# A minibinder against a helical face of a Streptomyces nucleic acid-binding protein

One arginine stands apart at this site. It comes from early in the target's chain, far in sequence from everything else the binder touches, yet it shares a mostly helical surface with those later residues. The target is a nucleic acid-binding protein from Streptomyces, possibly a single domain of it.

Target sequence: MATTYDFPSDLRAGQEELHQVRAELSALLKRLPWSVEPLDGFSDDGGWRKVERPASPGWSADEQAEVEKLRRREHELAVFVSTHRYWSELSGSDRVEARSQLKHAHETPEGPEDAADSRPS

Starting binder, 82 residues: LEELFKVLMGELIEVQSVAENGEPATLEALEDNAEGLFQEFAAILWVVKREEHPDESLARRIRRALRRVRRFMRALARLRNQ

Predicted complex (target, then binder):
């Protein structure tokens, strides 16, 4: 239907792992207090209309290390994907469409079982 | 880090140009690109702020880019609601 782009396997794998790392980060951050350091709750001087901050007990050293590990991996993958040479083969709207299709390539089978039927051999 | 920032700025300029010039790109693709750029700029900012001697000039430029992307995302969202 739309133009199909043939992504190098390393680029596809990098984007897939980036998605997984970001999902793991999101799930982890939802379990953690909003701040790394212990902080008392406060209203910004202007009151609630600007920022409301509940108190935060902070993160343990293990929690900090896990988030740090995921953030470092996220950065490495983001650099790899963003600076991949494949993008130099495209420009303008083709590159815009290709980047969007890359983000959906892992989840693309509308029915996951159909991937075997429509799979490249 | 500055080299990556320049790459991402080039991508932002391109995506905005595609949207403004009416080039054939779907709204979904534009939104996907904008969201990705926001995440990438935010990731770079996190790295810059973790350096022992953070480059404050680069951090300010990244924050400005984040605001530019956020404005672009809001403009795209308004088009979707029309």
């Amino acid at each position: 239907m739309a133009t199909t782009y043939d992504f190098p396997s390393d680029l596809r794998a990098g984007q897939e792992e980036l998605h997984q790392v970001r999902a793991e980060l999101s799930a982890l951050l939802k379990r953690l207090p909003w701040s790394v350091e212990p902080l008392d709750g406060f209203s910004d001087d202007g009151g609630w209309r600007k920022v409301e901050r509940p108190a935060s007990p902070g993160w343990s050293a293990d929690e900090q290390a896990e988030v740090e590990k995921l953030r470092r991996r996220e950065h490495e993958l983001a650099v790899f994907v963003s600076t991949h040479r494949y993008w130099s083969e495209l420009s303008g709207s083709d590159r815009v469409e290709a980047r969007s299709q890359l983000k959906h390539a892992h989840e693309t089978p509308e029915g996951p079982e159909d991937a075997a039927d429509s799979r490249p051999s | 880090l500055e080299e990556l920032f320049k790459v991402l700025m080039g991508e932002l300029i391109e995506v905005q140009s595609v949207a403004e010039n009416g080039e054939p790109a779907t709204l979904e693709a534009l939104e996907d690109n904008a969201e990705g750029l926001f995440q990438e700029f935010a990731a770079i900012l996190w790295v810059v702020k973790r350096e022992e001697h953070p480059d404050e000039s680069l951090a300010r430029r990244i924050r400005r880019a984040l605001r530019r992307v956020r404005r672009f995302m809001r403009a795209l969202a308004r088009l979707r609601n029309q």

The structures and every effect on binding described here come from computational prediction, and none has been measured.

In the starting design, the binder's helix 1 lays L4 against target V79 and pairs E11 and E14 with target R99 and R95. The loop that follows passes target S93 and E97. Helix 2 runs back across the site, from target V96 and S100, past that outlying arginine, R22, to E68, R71 and H75. Each variant makes one edit to the best design so far and is compared with it.

## Target R22 and the edge around S93

E40D, in the middle of helix 2, is predicted to bind much more tightly. Both glutamate and aspartate form a salt bridge with target R22, but aspartate does so with one less methylene, and binder A43 now rests against target E74. The shorter acid may let the helix settle closer while keeping its charge partner. D40 is carried forward.

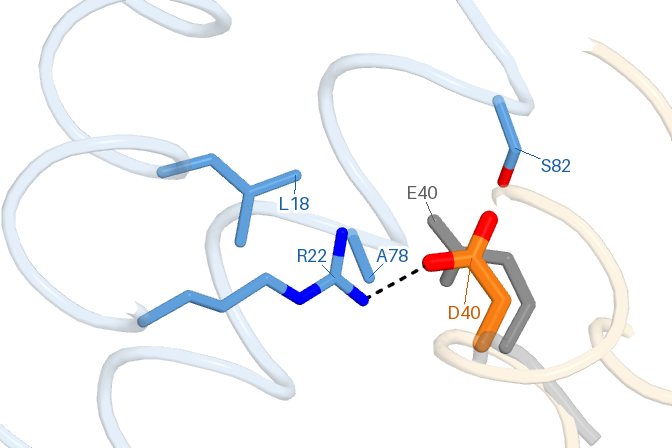
E40D beside target L18, R22, A78 and S82, with the old side chain in gray, the new one in orange and target residues in blue. These views use one predicted model apiece and draw its polar contacts as dashes; the discussion ignores those that don't recur across predictions.

P24Y, in the loop between helices 1 and 2, ranks about the same. Proline lies against target S93, whereas tyrosine finds no lasting partner. Binder T26 and A29 lose contacts with target E97, while the backbone of binder E23 gains a hydrogen bond to S93. These changes may offset one another, and proline stays.

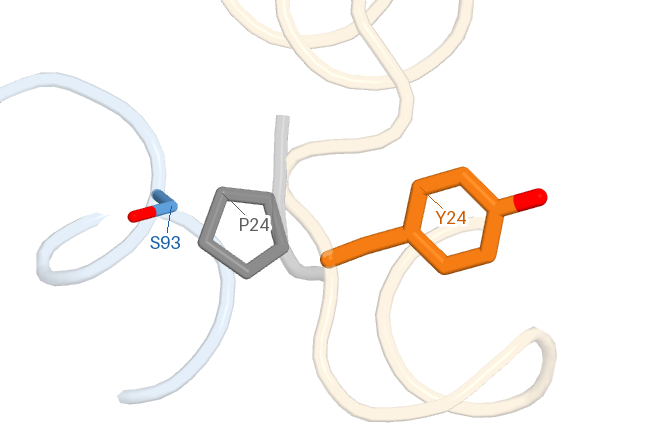
The P24Y edit, shown with target S93.

V15F, in helix 1, brings a large predicted loss. Valine only grazes target V96, while phenylalanine presses on both V96 and R99. Binder L30 also reaches V96, but T26 loses a hydrogen bond to target E97 and D32 no longer packs against target S100. The ring probably takes up room that the loop and helix 2 need to sit properly, so added contact at one position can come at the expense of the whole.

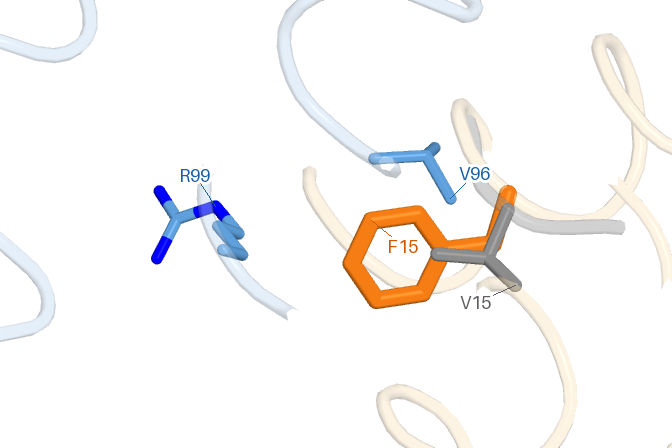
V15F next to target V96 and R99.

Back in the loop, P24V leaves predicted binding essentially unchanged. Proline's packing against target S93 gives way to a backbone hydrogen bond with the same residue. Together with the tyrosine variant, this suggests that the loop does not depend on proline's rigid ring. The edit is not kept.

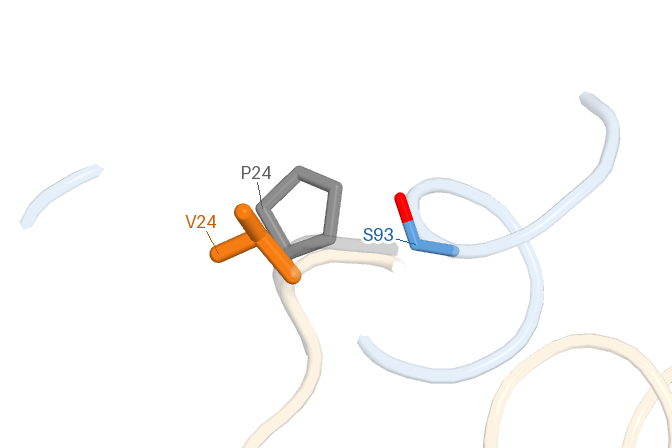
P24V in close-up with target S93.

## Along the site from H104 to V79

E28Q, early in helix 2, makes no appreciable difference to the ranking. The acid and the amide both just brush target S100 and H104. With so little contact, the negative charge appears to contribute little, and E28 remains.

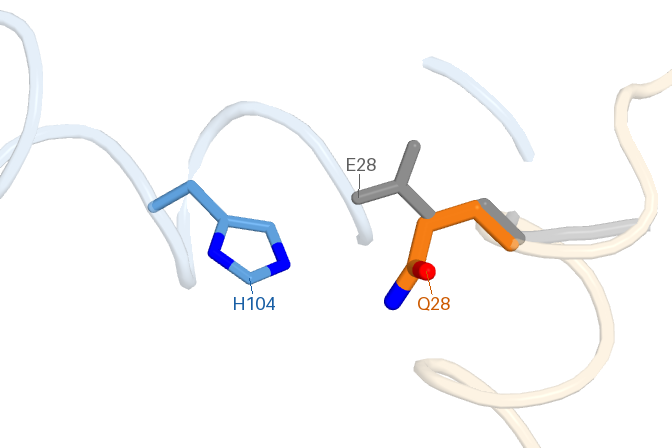
E28Q and the nearby target H104.

With V7T in helix 1, the variant ranks level with the best design so far. Valine sits against target S82 and T83, and threonine keeps only the T83 contact. The two side chains have nearly the same branched shape, which may explain the tolerance, and the added hydroxyl picks up no hydrogen bond to the target.

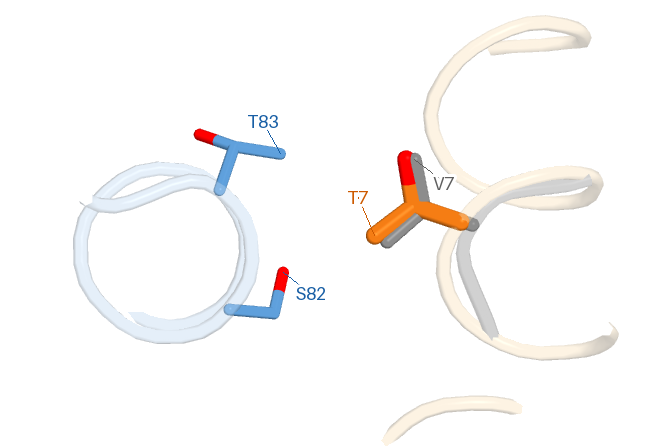
V7T opposite target S82 and T83.

The loop edit E23S yields neither a predicted gain nor a loss. Glutamate hydrogen-bonds to the backbone of target S93, which the shorter serine hardly reaches. Elsewhere, binder E14 stops packing against target R95 and binder E35 forms a salt bridge with target K103. The lost hydrogen bond seems either dispensable or compensated.

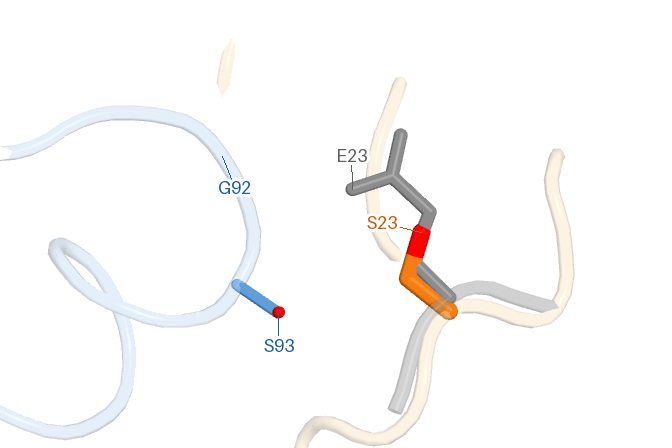
E23S alongside target G92 and S93.

L4R, near the start of helix 1, is predicted to bind about as tightly as the best design so far. Arginine keeps leucine's contact with target V79 and adds hydrogen bonds to target S82 and the backbone of A78. However, binder E11 and N33 lose their packing against target R99, as does A43 against target E74. The new polar bonds may only make up for those losses, and leucine is retained.

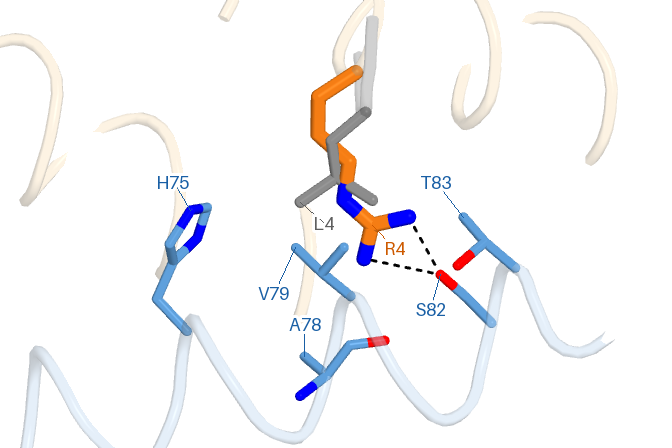
L4R among target H75, A78, V79, S82 and T83.

## The acidic flanks at E68 and E97

W46N, late in helix 2, leaves the ranking where it is. Tryptophan spreads over target E68, R71 and R72, while asparagine touches only R71. These long, charged side chains probably offer a flexible surface with little to gain from covering it, which would explain why so large a ring can be spared. W46 stays in place.

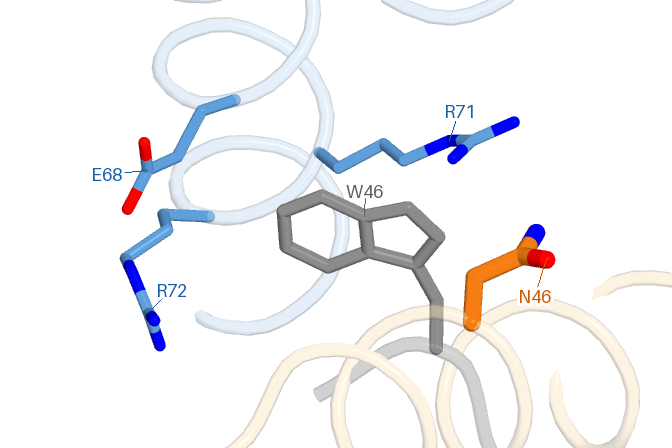
W46N with target E68, R71 and R72.

One turn farther along, R50P is predicted to bind more weakly. Arginine forms a salt bridge with target E68, and proline makes no consistent contact with the target. Proline also lacks the backbone amide hydrogen that a helix relies on. The lost charge pair, a disturbed helix or both could be responsible, and this variant cannot separate them.

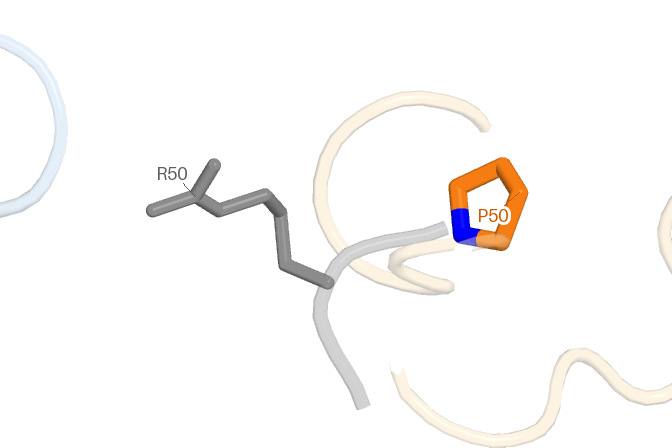
R50P with the old binder laid onto the new pose, where no target residue is close enough to be drawn.

T26S, in the loop, is neutral in the predictions. Serine reproduces threonine's backbone and side-chain hydrogen bonds to target E97, so the methyl group appears unnecessary. Both residues carry a hydroxyl, which leaves the value of that group untested. The best design so far still differs from the start only by E40D.

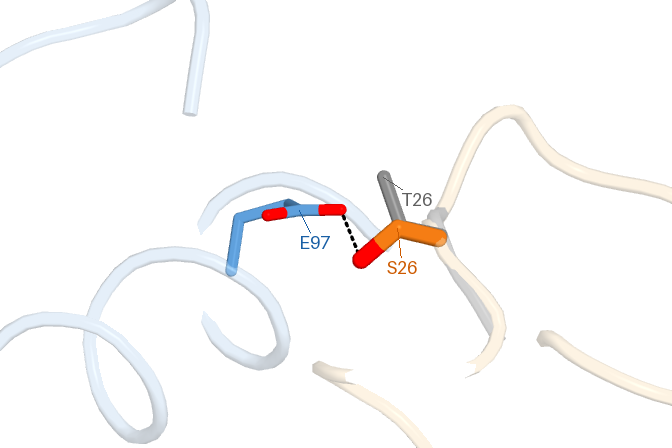
T26S facing target E97.

## Helix 1 against H75, V79 and R99

L4F ranks better. Where leucine meets only target V79, phenylalanine lies across H75, A78, V79 and S82. These residues line successive turns of one target helix, and a flat ring plausibly covers that shallow surface more fully. F4 joins D40 in the best design so far.

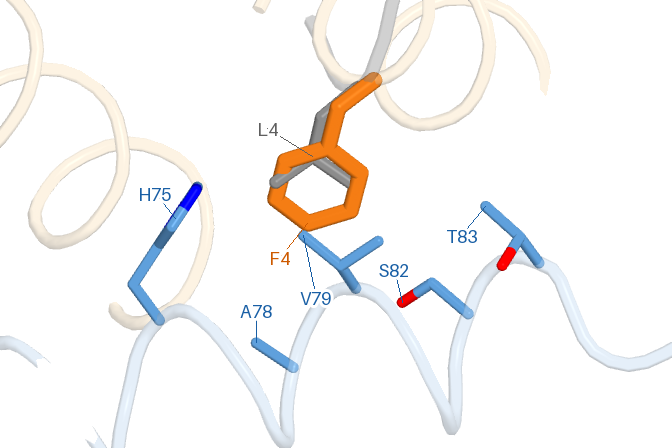
L4F against target H75, A78, V79, S82 and T83.

At the binder's N-terminus, just ahead of helix 1, L1T produces no real change in predicted binding. Leucine and threonine each make only glancing contact with target H75. Leucine's hydrophobic bulk seems to do little here, but threonine offers no advantage and is not adopted.

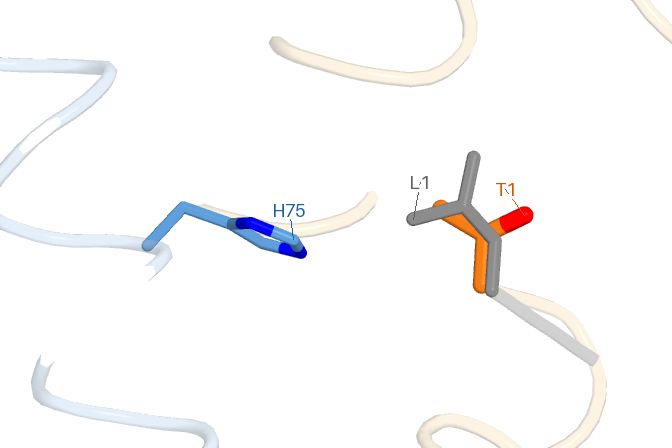
L1T near target H75.

E11V, in the middle of helix 1, ranks on a par with the best design so far. Valine still leans on target R99 but cannot form glutamate's salt bridge, and binder V15 loses its contact with target V96. The charge pair may be worth little overall, as is common when water competes for both partners. E11 is retained.

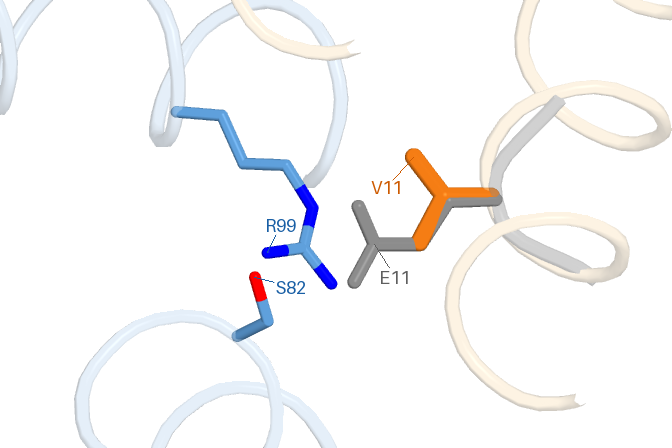
E11V with target S82 and R99.

L1H gives a predicted gain. Like leucine, histidine only skims target H75, and the other changes are losses: binder F4 no longer packs against target S82, nor D32 against target H104. The contacts do not explain the improvement. H1 is carried forward with F4 and D40.

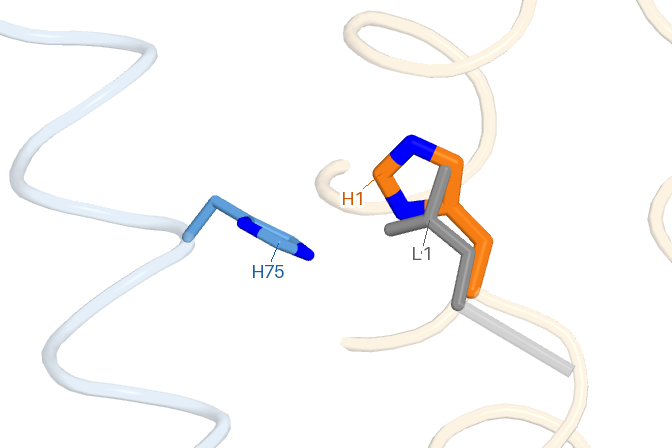
Binder edit L1H beside target H75.

On that background, F4V ranks about the same. The ring's contacts with target H75, A78 and V79 give way to valine's with V79 and T83. Binder D32 regains its packing against target H104, while V7 loses target S82. So although phenylalanine improves on leucine, an aromatic ring is not required, at least with H1 present; valine may simply find another fit around V79. F4 stays.

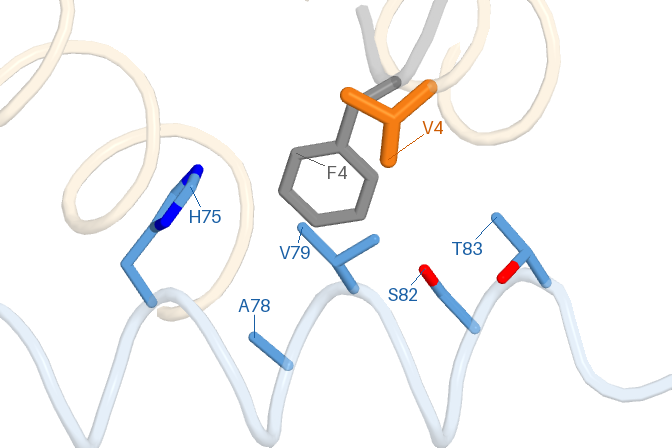
F4V surrounded by target H75, A78, V79, S82 and T83.

E11N has no clear effect on predicted binding. Asparagine replaces glutamate's packing and salt bridge at target R99 with a hydrogen bond. Target K103 meanwhile gains a hydrogen bond from the backbone of binder D32 and a salt bridge with binder E35. As with valine, a neutral residue that still reaches R99 seems sufficient, and the edit is not carried forward.

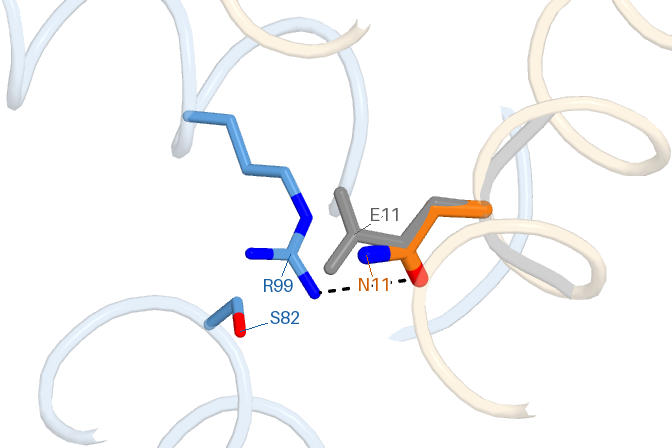
E11N in close-up with target S82 and R99.

## The whole interface

The best design overall is L1H/L4F/E40D. It ranks far better than the start, and its interface is predicted with confidence.

Final binder: HEEFFKVLMGELIEVQSVAENGEPATLEALEDNAEGLFQDFAAILWVVKREEHPDESLARRIRRALRRVRRFMRALARLRNQ

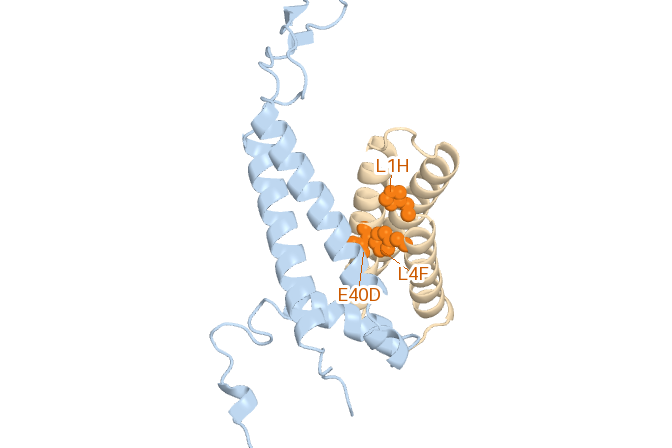
The final complex, with the target in pale blue, the binder in pale orange and the side chains of L1H/L4F/E40D as orange spheres.

The predictions favor, above all, a short acid at binder position 40. In the final model, D40 pairs with target R22 and hydrogen-bonds to target S82, while its neighbors Q39, A43 and V47 rest on target R22, E74 and H75. Position 4 suits a side chain that covers target V79: phenylalanine ranks above leucine, although valine matches it in the later background. Histidine is preferred at position 1, for no evident structural reason.

The other end of the modelled interface centers on target V96, which binder V15, V18, A29 and N33 surround. Around this cluster, binder E14 pairs with target R95, T26 hydrogen-bonds to target E97, and D32 to target S100 and H104. Most of these positions are unedited, so their importance is inferred from the structure alone. Serine serves as well as threonine at position 26, position 11 can meet target R99 without a charge, and the substitutions tried at 7, 23, 24, 28 and 46 make little difference.

The predictions disfavor a bulky ring at position 15 and proline in place of the helical arginine at position 50. They favor a binder that keeps a small side chain at 15 beside target V96, an unbroken helix 2, nonpolar cover for target V79 and an aspartate facing target R22.